A patch of helical surface that mixes charged, polar and greasy side chains poses an awkward problem. A binder has to cover the hydrocarbon while leaving every polar group it buries with a partner as good as water. Here the patch belongs to a DUF4142 domain-containing protein from Burkholderiaceae, and the binder is a nanobody. All structures and outcomes below come from a structural model, so they are plausible predictions that no experiment has checked.

The target sequence: MKFRYSLQVMTVALGFGVASVGTVCAQASDAPASDAPTSATQLSPADQQFVQDASQSDATEIAASRIALKNSSDPHVKKFAQQMIADHTKLSHGMAALVAKKGLTVTPSADSALVGKLQTLKGREFDQAYVEQIGLEAHQRAVDLFQQESQSGTDSQLKAAAAHALPTIRHHLAMAQQLAGAMKGSS

The starting nanobody: QVQLVESGGGLVQAGGSLRLSCAASGFTGRVWRMEWYRQAPGKEREGVARILVGGHGTRYADSVKGRFTISRDNAKNTVYLQMNSLKPEDTAVYYCNVNEFSPSTGINEYWGQGTQVTVSA

Residues are numbered sequentially along each chain, without an antibody scheme. Mutations are always in the binder, and each mutant is built from and compared with the reference, the best design so far.

The first mutant has leucine in place of Arg50 and tyrosine in place of Leu52, both in CDR2, plus asparagine in place of Ser102 in CDR3. Arg50 forms a salt bridge with the target's Asp144, Leu52 lies against its Glu137, Gln140 and Arg141, and Ser102 has no steady partner. By the model's reckoning, this is a far weaker binder. Tyr52 hydrogen-bonds to Asp144, but the nanobody shifts, losing the salt bridge and its hydrogen bonds to Gln140 and Glu137. No one mutation can be singled out.

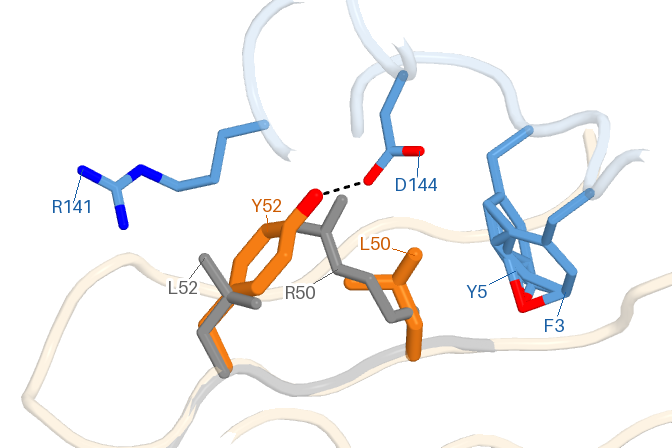
Leucine at 50 and tyrosine at 52 near the target's Arg141 and Asp144, with old side chains gray, new ones orange and target residues blue. Each close-up shows one of several predicted models, with close polar atoms joined by dashes; the text follows the consensus of the predictions, so the two can differ.

Next comes threonine alone in place of Leu52, the residue resting on the target's Glu137, Gln140 and Arg141. Predicted affinity falls sharply. Threonine hydrogen-bonds to Glu137 but no longer reaches Arg141, and the pose shifts. Long polar side chains have hydrocarbon stems, which leucine probably covers better.

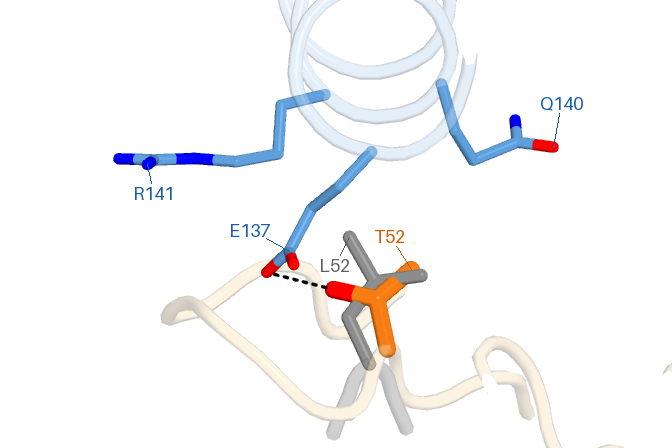
Threonine at 52 with the target's Glu137, Gln140 and Arg141.

Another mutant combines leucine in place of framework Glu46, glutamine in place of Arg50 and tyrosine in place of CDR3's Pro103. Glu46 only grazes the target, Arg50 pairs with its Asp144, and Pro103 touches its Gln128 and makes a backbone hydrogen bond to Lys184. Together they produce a loss in modelled binding. Tyr103 spreads across the target's Arg124, Asp127, Gln128 and Met183, which may not repay the lost salt bridge and backbone bond.

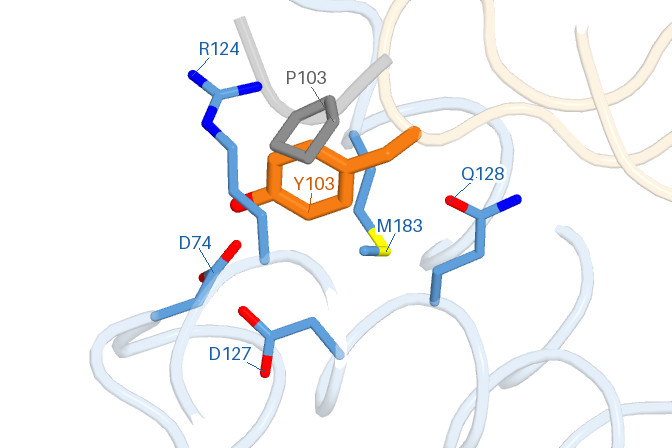
Tyrosine at 103 with the target's Arg124, Asp127, Gln128 and Met183.

Now take aspartate in place of Arg50, tyrosine in place of Val53 and glutamine in place of Phe101. Arg50 holds the target's Asp144, Val53 brushes Glu137, and Phe101, in CDR3, nestles among Gln128, Val131, Glu132, Leu136 and Ala180. Next to the reference, this mutant is predicted to bind far worse, and the model cannot place it reliably. An acid facing Asp144 and an amide on a greasy patch are both plausible causes.

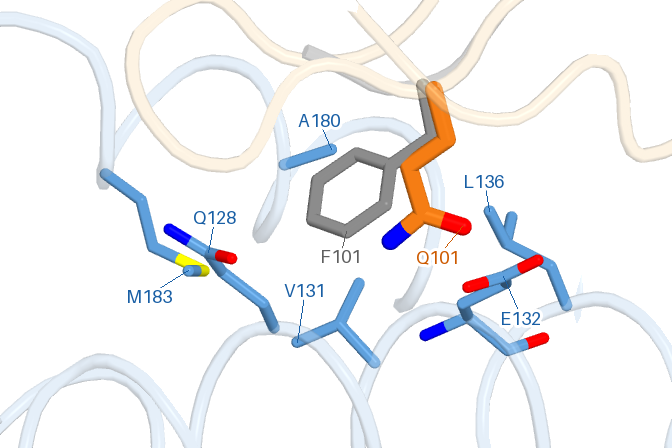
Glutamine at 101, overlaid on the reference pose, with the target's Val131, Leu136 and Ala180.

Tyrosine in place of Ser104 changes a CDR3 residue that skims the target's Arg124, Lys184 and Gly185. Per the model, it probably lowers affinity a great deal. The nanobody adopts a different pose in which the tyrosine has no steady partner, so the contacts offer little explanation.

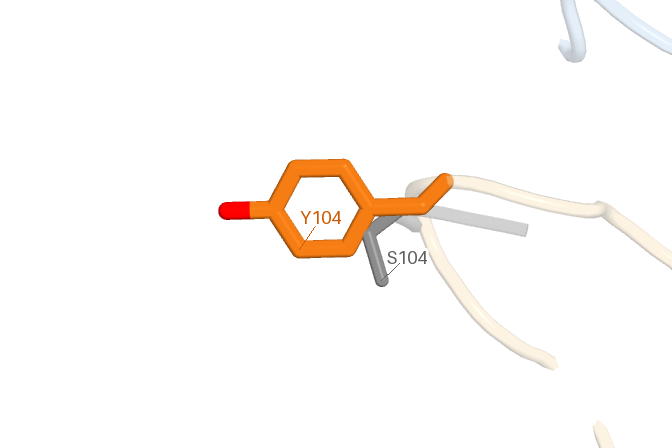
Tyrosine at 104, with no target residue close enough to be drawn.

Leucine in place of Glu109 removes a CDR3 charge that only grazes the target's Phe3. The computed verdict is a badly impaired binder. No reliable pose emerges, and so faint an original contact does not explain why.

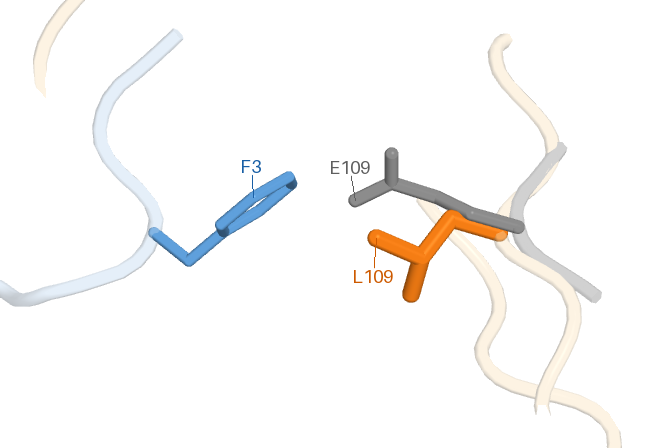
Leucine at 109, overlaid on the reference pose, with the target's Phe3.

Tryptophan in place of Thr105 adds a large ring where CDR3 lightly touches the target's Lys184. The model rates this mutant much weaker than the reference. It finds no convincing pose, perhaps because the loop, with its present neighbours, accommodates the ring poorly.

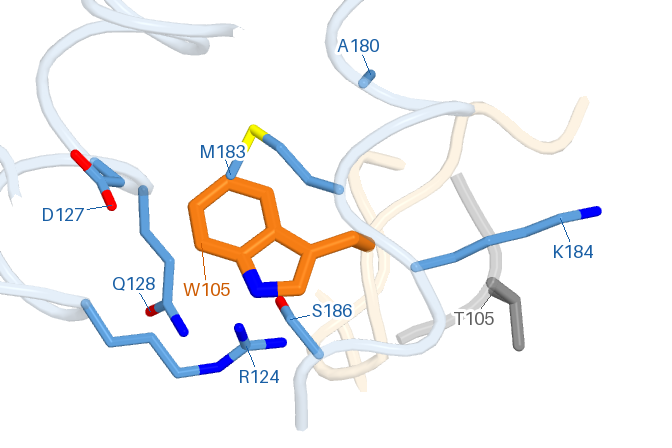
Tryptophan at 105, overlaid on the reference pose, near the target's Met183 and Lys184.

Leucine in place of Arg50 and tyrosine in place of Leu52 return, now with serine in place of Ile107. The first two positions normally cover the target from Glu137 to Asp144, while Ile107, in CDR3, lies on its Leu136, Gln177 and Ala180. Expected affinity drops steeply. Ser107 makes no steady contact, and in the shifted pose the binder's Trp32 also leaves Leu136. New salt bridges, from binder Arg30 to Glu137 and binder Arg33 to Asp144, apparently cannot compensate.

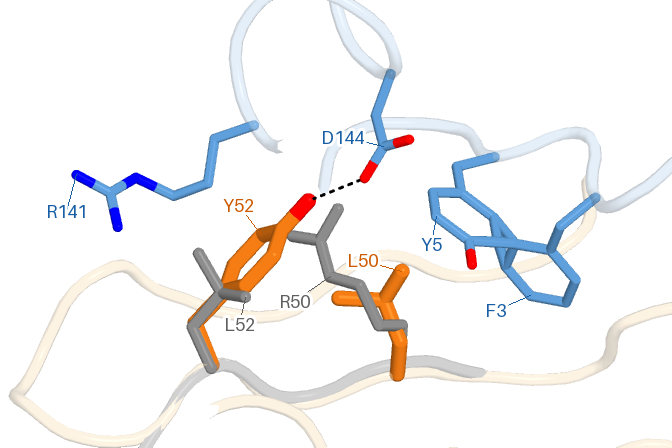
Leucine at 50 and tyrosine at 52 with the target's Phe3, Arg141 and Asp144.

Lysine in place of Glu109 reverses the charge at the edge of the target's Phe3. Introduced into the reference, it brings a large predicted loss in binding. As with leucine here, the model settles on no pose, hinting that the glutamate itself matters.

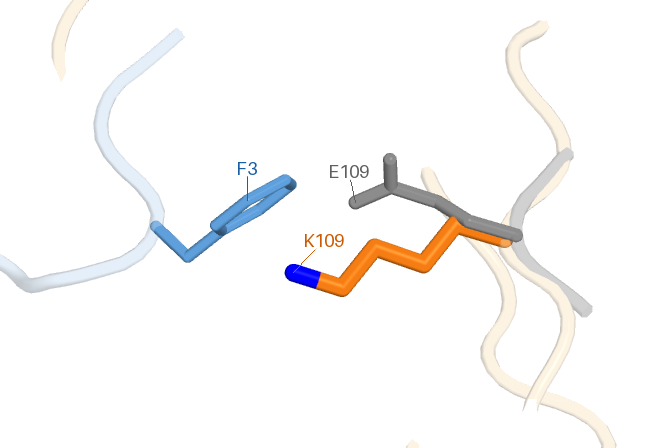
Lysine at 109, overlaid on the reference pose, with the target's Phe3.

Tyrosine in place of Arg50 changes only the salt-bridge partner of the target's Asp144. This mutant is modelled to bind worse than the reference. Tyrosine hydrogen-bonds to Asp144 and leans on Gln140, while the shifted CDR2 gains backbone bonds to Glu137 and its Leu52 slips off Gln140. A neutral donor seems an incomplete substitute for a positive charge.

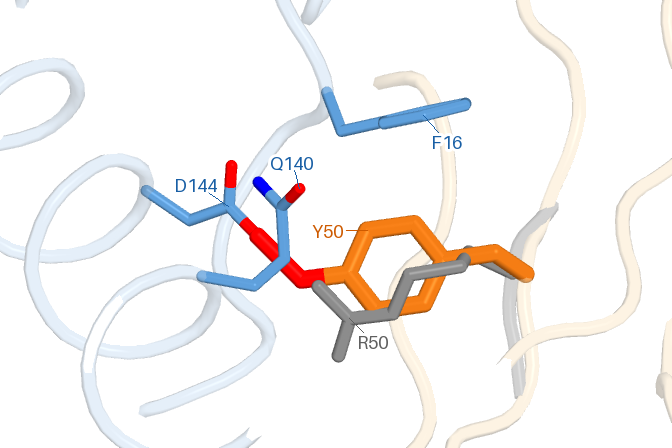
Tyrosine at 50 with the target's Gln140 and Asp144.

Valine in place of Glu109 puts a small, branched side chain at the glancing contact with the target's Phe3. The model suggests that affinity is greatly reduced. Again there is no dependable pose. Since leucine, lysine and valine all fare alike, the glutamate may support the loop's shape or the binder's charge balance, though the contacts cannot say.

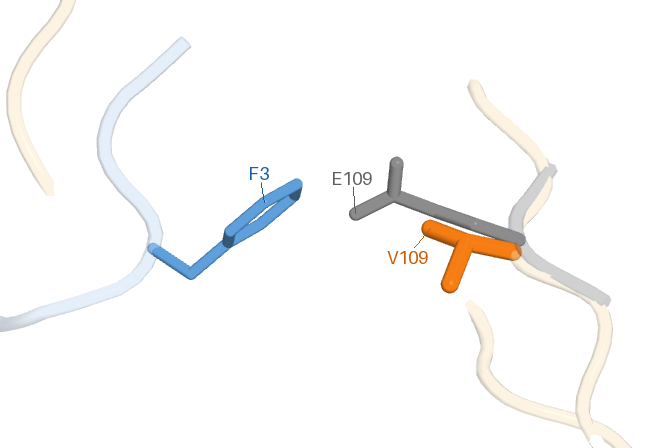
Valine at 109, overlaid on the reference pose, with the target's Phe3.

In CDR1, tyrosine goes in place of Arg30, which forms a salt bridge with the target's Glu132 but also sits near the like charge of Lys117. The prediction is a severely impaired binder. No pose is trustworthy, suggesting that the salt bridge is worth more than any relief from repulsion.

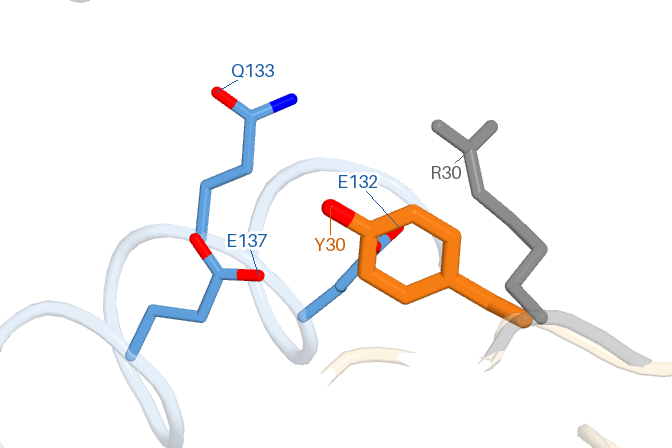
Tyrosine at 30, overlaid on the reference pose, with the target's Glu132 and Glu137.

Arginine in place of Gly106 adds a long side chain where CDR3 skirts the target's Ala180, Gly181 and Lys184. By the model's estimate, the mutant binds far more weakly. It has no reliable pose. There may be little room here, or the loop may need a backbone bend that glycine makes easily.

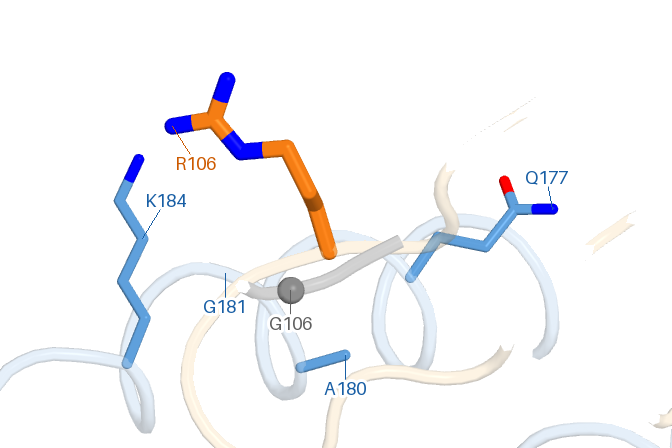
Arginine at 106, overlaid on the reference pose, with the target's Ala180, Gly181 and Lys184.

Glutamine in place of Leu52 offers an amide to the target's Glu137, Gln140 and Arg141, where leucine offers hydrocarbon. Computed affinity falls a long way. Glutamine bonds to the backbone of Glu137 but gives up Arg141, and the shifted binder loses the bond from its Pro103 to the target's Lys184. As with threonine, a new hydrogen bond seems poor payment for leucine's fit.

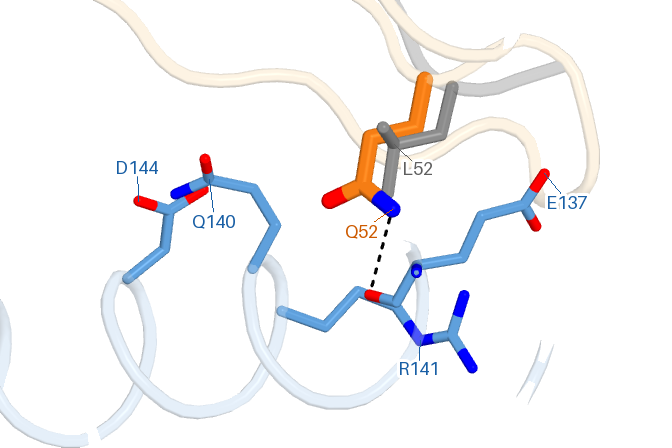
Glutamine at 52 with the target's Glu137, Gln140 and Arg141.

Histidine in place of Val31 alters a CDR1 residue that just brushes the target's Glu132. This produces a heavy loss in predicted binding. The model cannot place the mutant with confidence, and the slight original contact leaves the cause unclear.

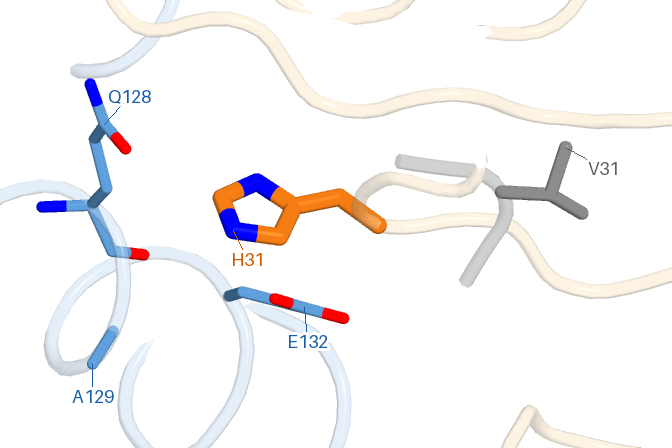
Histidine at 31, overlaid on the reference pose, with the target's Gln128 and Glu132.

One CDR3 mutant combines arginine in place of Ser104, tryptophan in place of Thr105 and methionine in place of Ile107. The serine and threonine skim the target around Lys184, and the isoleucine covers its Leu136, Gln177 and Ala180. Next to the reference, the mutant is predicted to bind better, and it becomes the new reference with all three mutations.

Met107 keeps the isoleucine's contacts and adds a backbone hydrogen bond to the target's Ala180. Arg104 bonds backbone to backbone with Gly185, despite the nearby positive charge of Arg124, while Trp105 only grazes Lys184. As the pose shifts, the binder's Phe101 gains a backbone bond to Gln128 and its Pro103 loses the one to Lys184. The loop probably seats better as a whole, but no single mutation earns the credit, and the same tryptophan fares very badly alone.

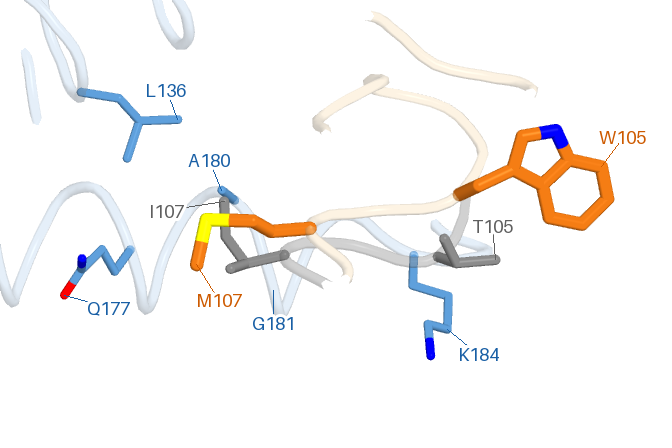
Methionine at 107 and tryptophan at 105 with the target's Leu136, Gln177, Ala180 and Lys184.

On this background, lysine goes in place of Gly106, which lightly touches the target's Ala180 and Lys184. Per the model, affinity probably drops drastically. As with arginine, no credible pose appears, consistent with a position that tolerates a long, positive side chain poorly.

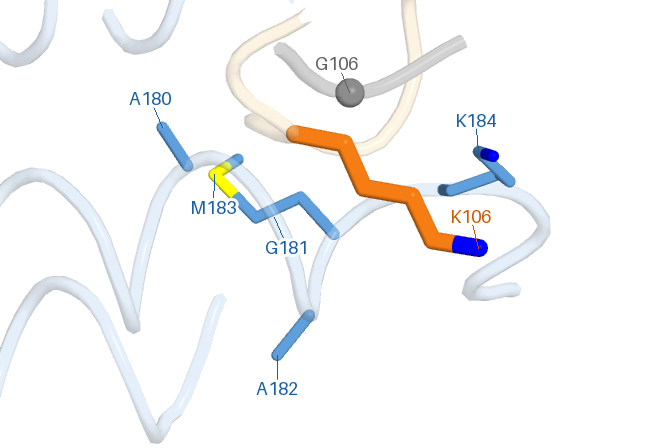
Lysine at 106, overlaid on the reference pose, with the target's Ala180, Gly181 and Lys184.

Lysine in place of Thr28 changes a CDR1 residue with no steady target contact. The modelled verdict is an improved binder, and the mutation is kept. The lysine has no steady partner either, so contacts do not explain the gain, although a longer-range attraction to the target's acidic residues is conceivable.

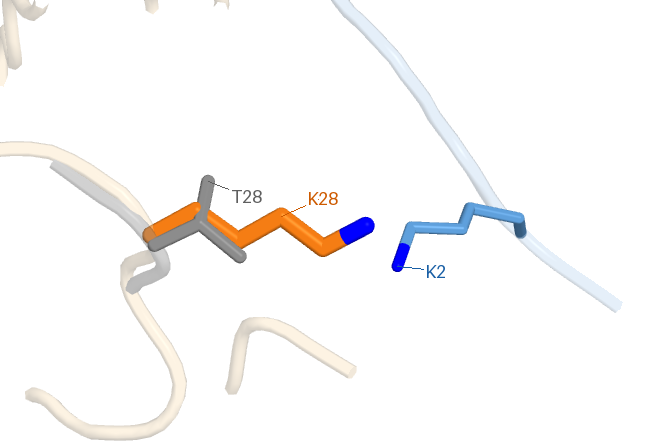
Lysine at 28 with the target's Lys2.

That mutant is the best design overall, carrying Lys28, Arg104, Trp105 and Met107. It is predicted to bind far better than the starting nanobody, with a confidently modelled interface.

The final sequence: QVQLVESGGGLVQAGGSLRLSCAASGFKGRVWRMEWYRQAPGKEREGVARILVGGHGTRYADSVKGRFTISRDNAKNTVYLQMNSLKPEDTAVYYCNVNEFSPRWGMNEYWGQGTQVTVSA

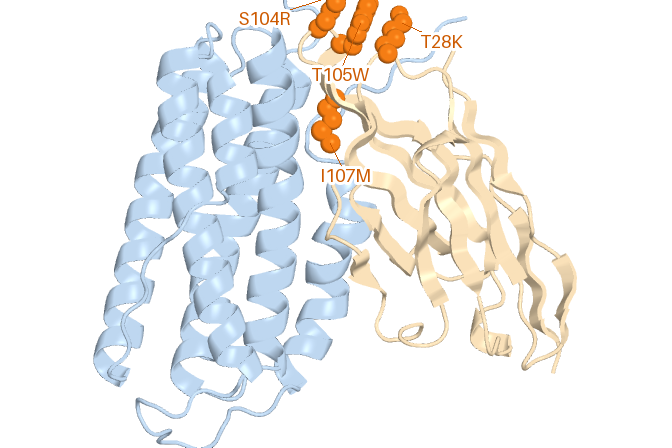
The final complex, with the target pale blue, the binder pale orange and the side chains that differ from the start as orange spheres.

For this target, the predictions favor positive charges facing its acids: binder Arg30 at Glu132, and Arg50, joined by Arg59, at Asp144. Between them they favor nonpolar cover, with Leu52 across the target's Glu137, Gln140 and Arg141, and Trp32, Phe101 and Met107 gathered around its Leu136. Hydrogen bonds complete the fit, from binder Arg33 to Gln140 and from the CDR2 and CDR3 backbones to Glu137, Gln128, Ala180 and Gly185.

The predictions weigh against trading those salt bridges or the leucine for neutral hydrogen bonds, and against assuming that a light contact is free to change. Binder Val31, Gly106 and Glu109 are best left as they are, and bulky residues at 104 and 105 are favored only in the combination that includes Met107.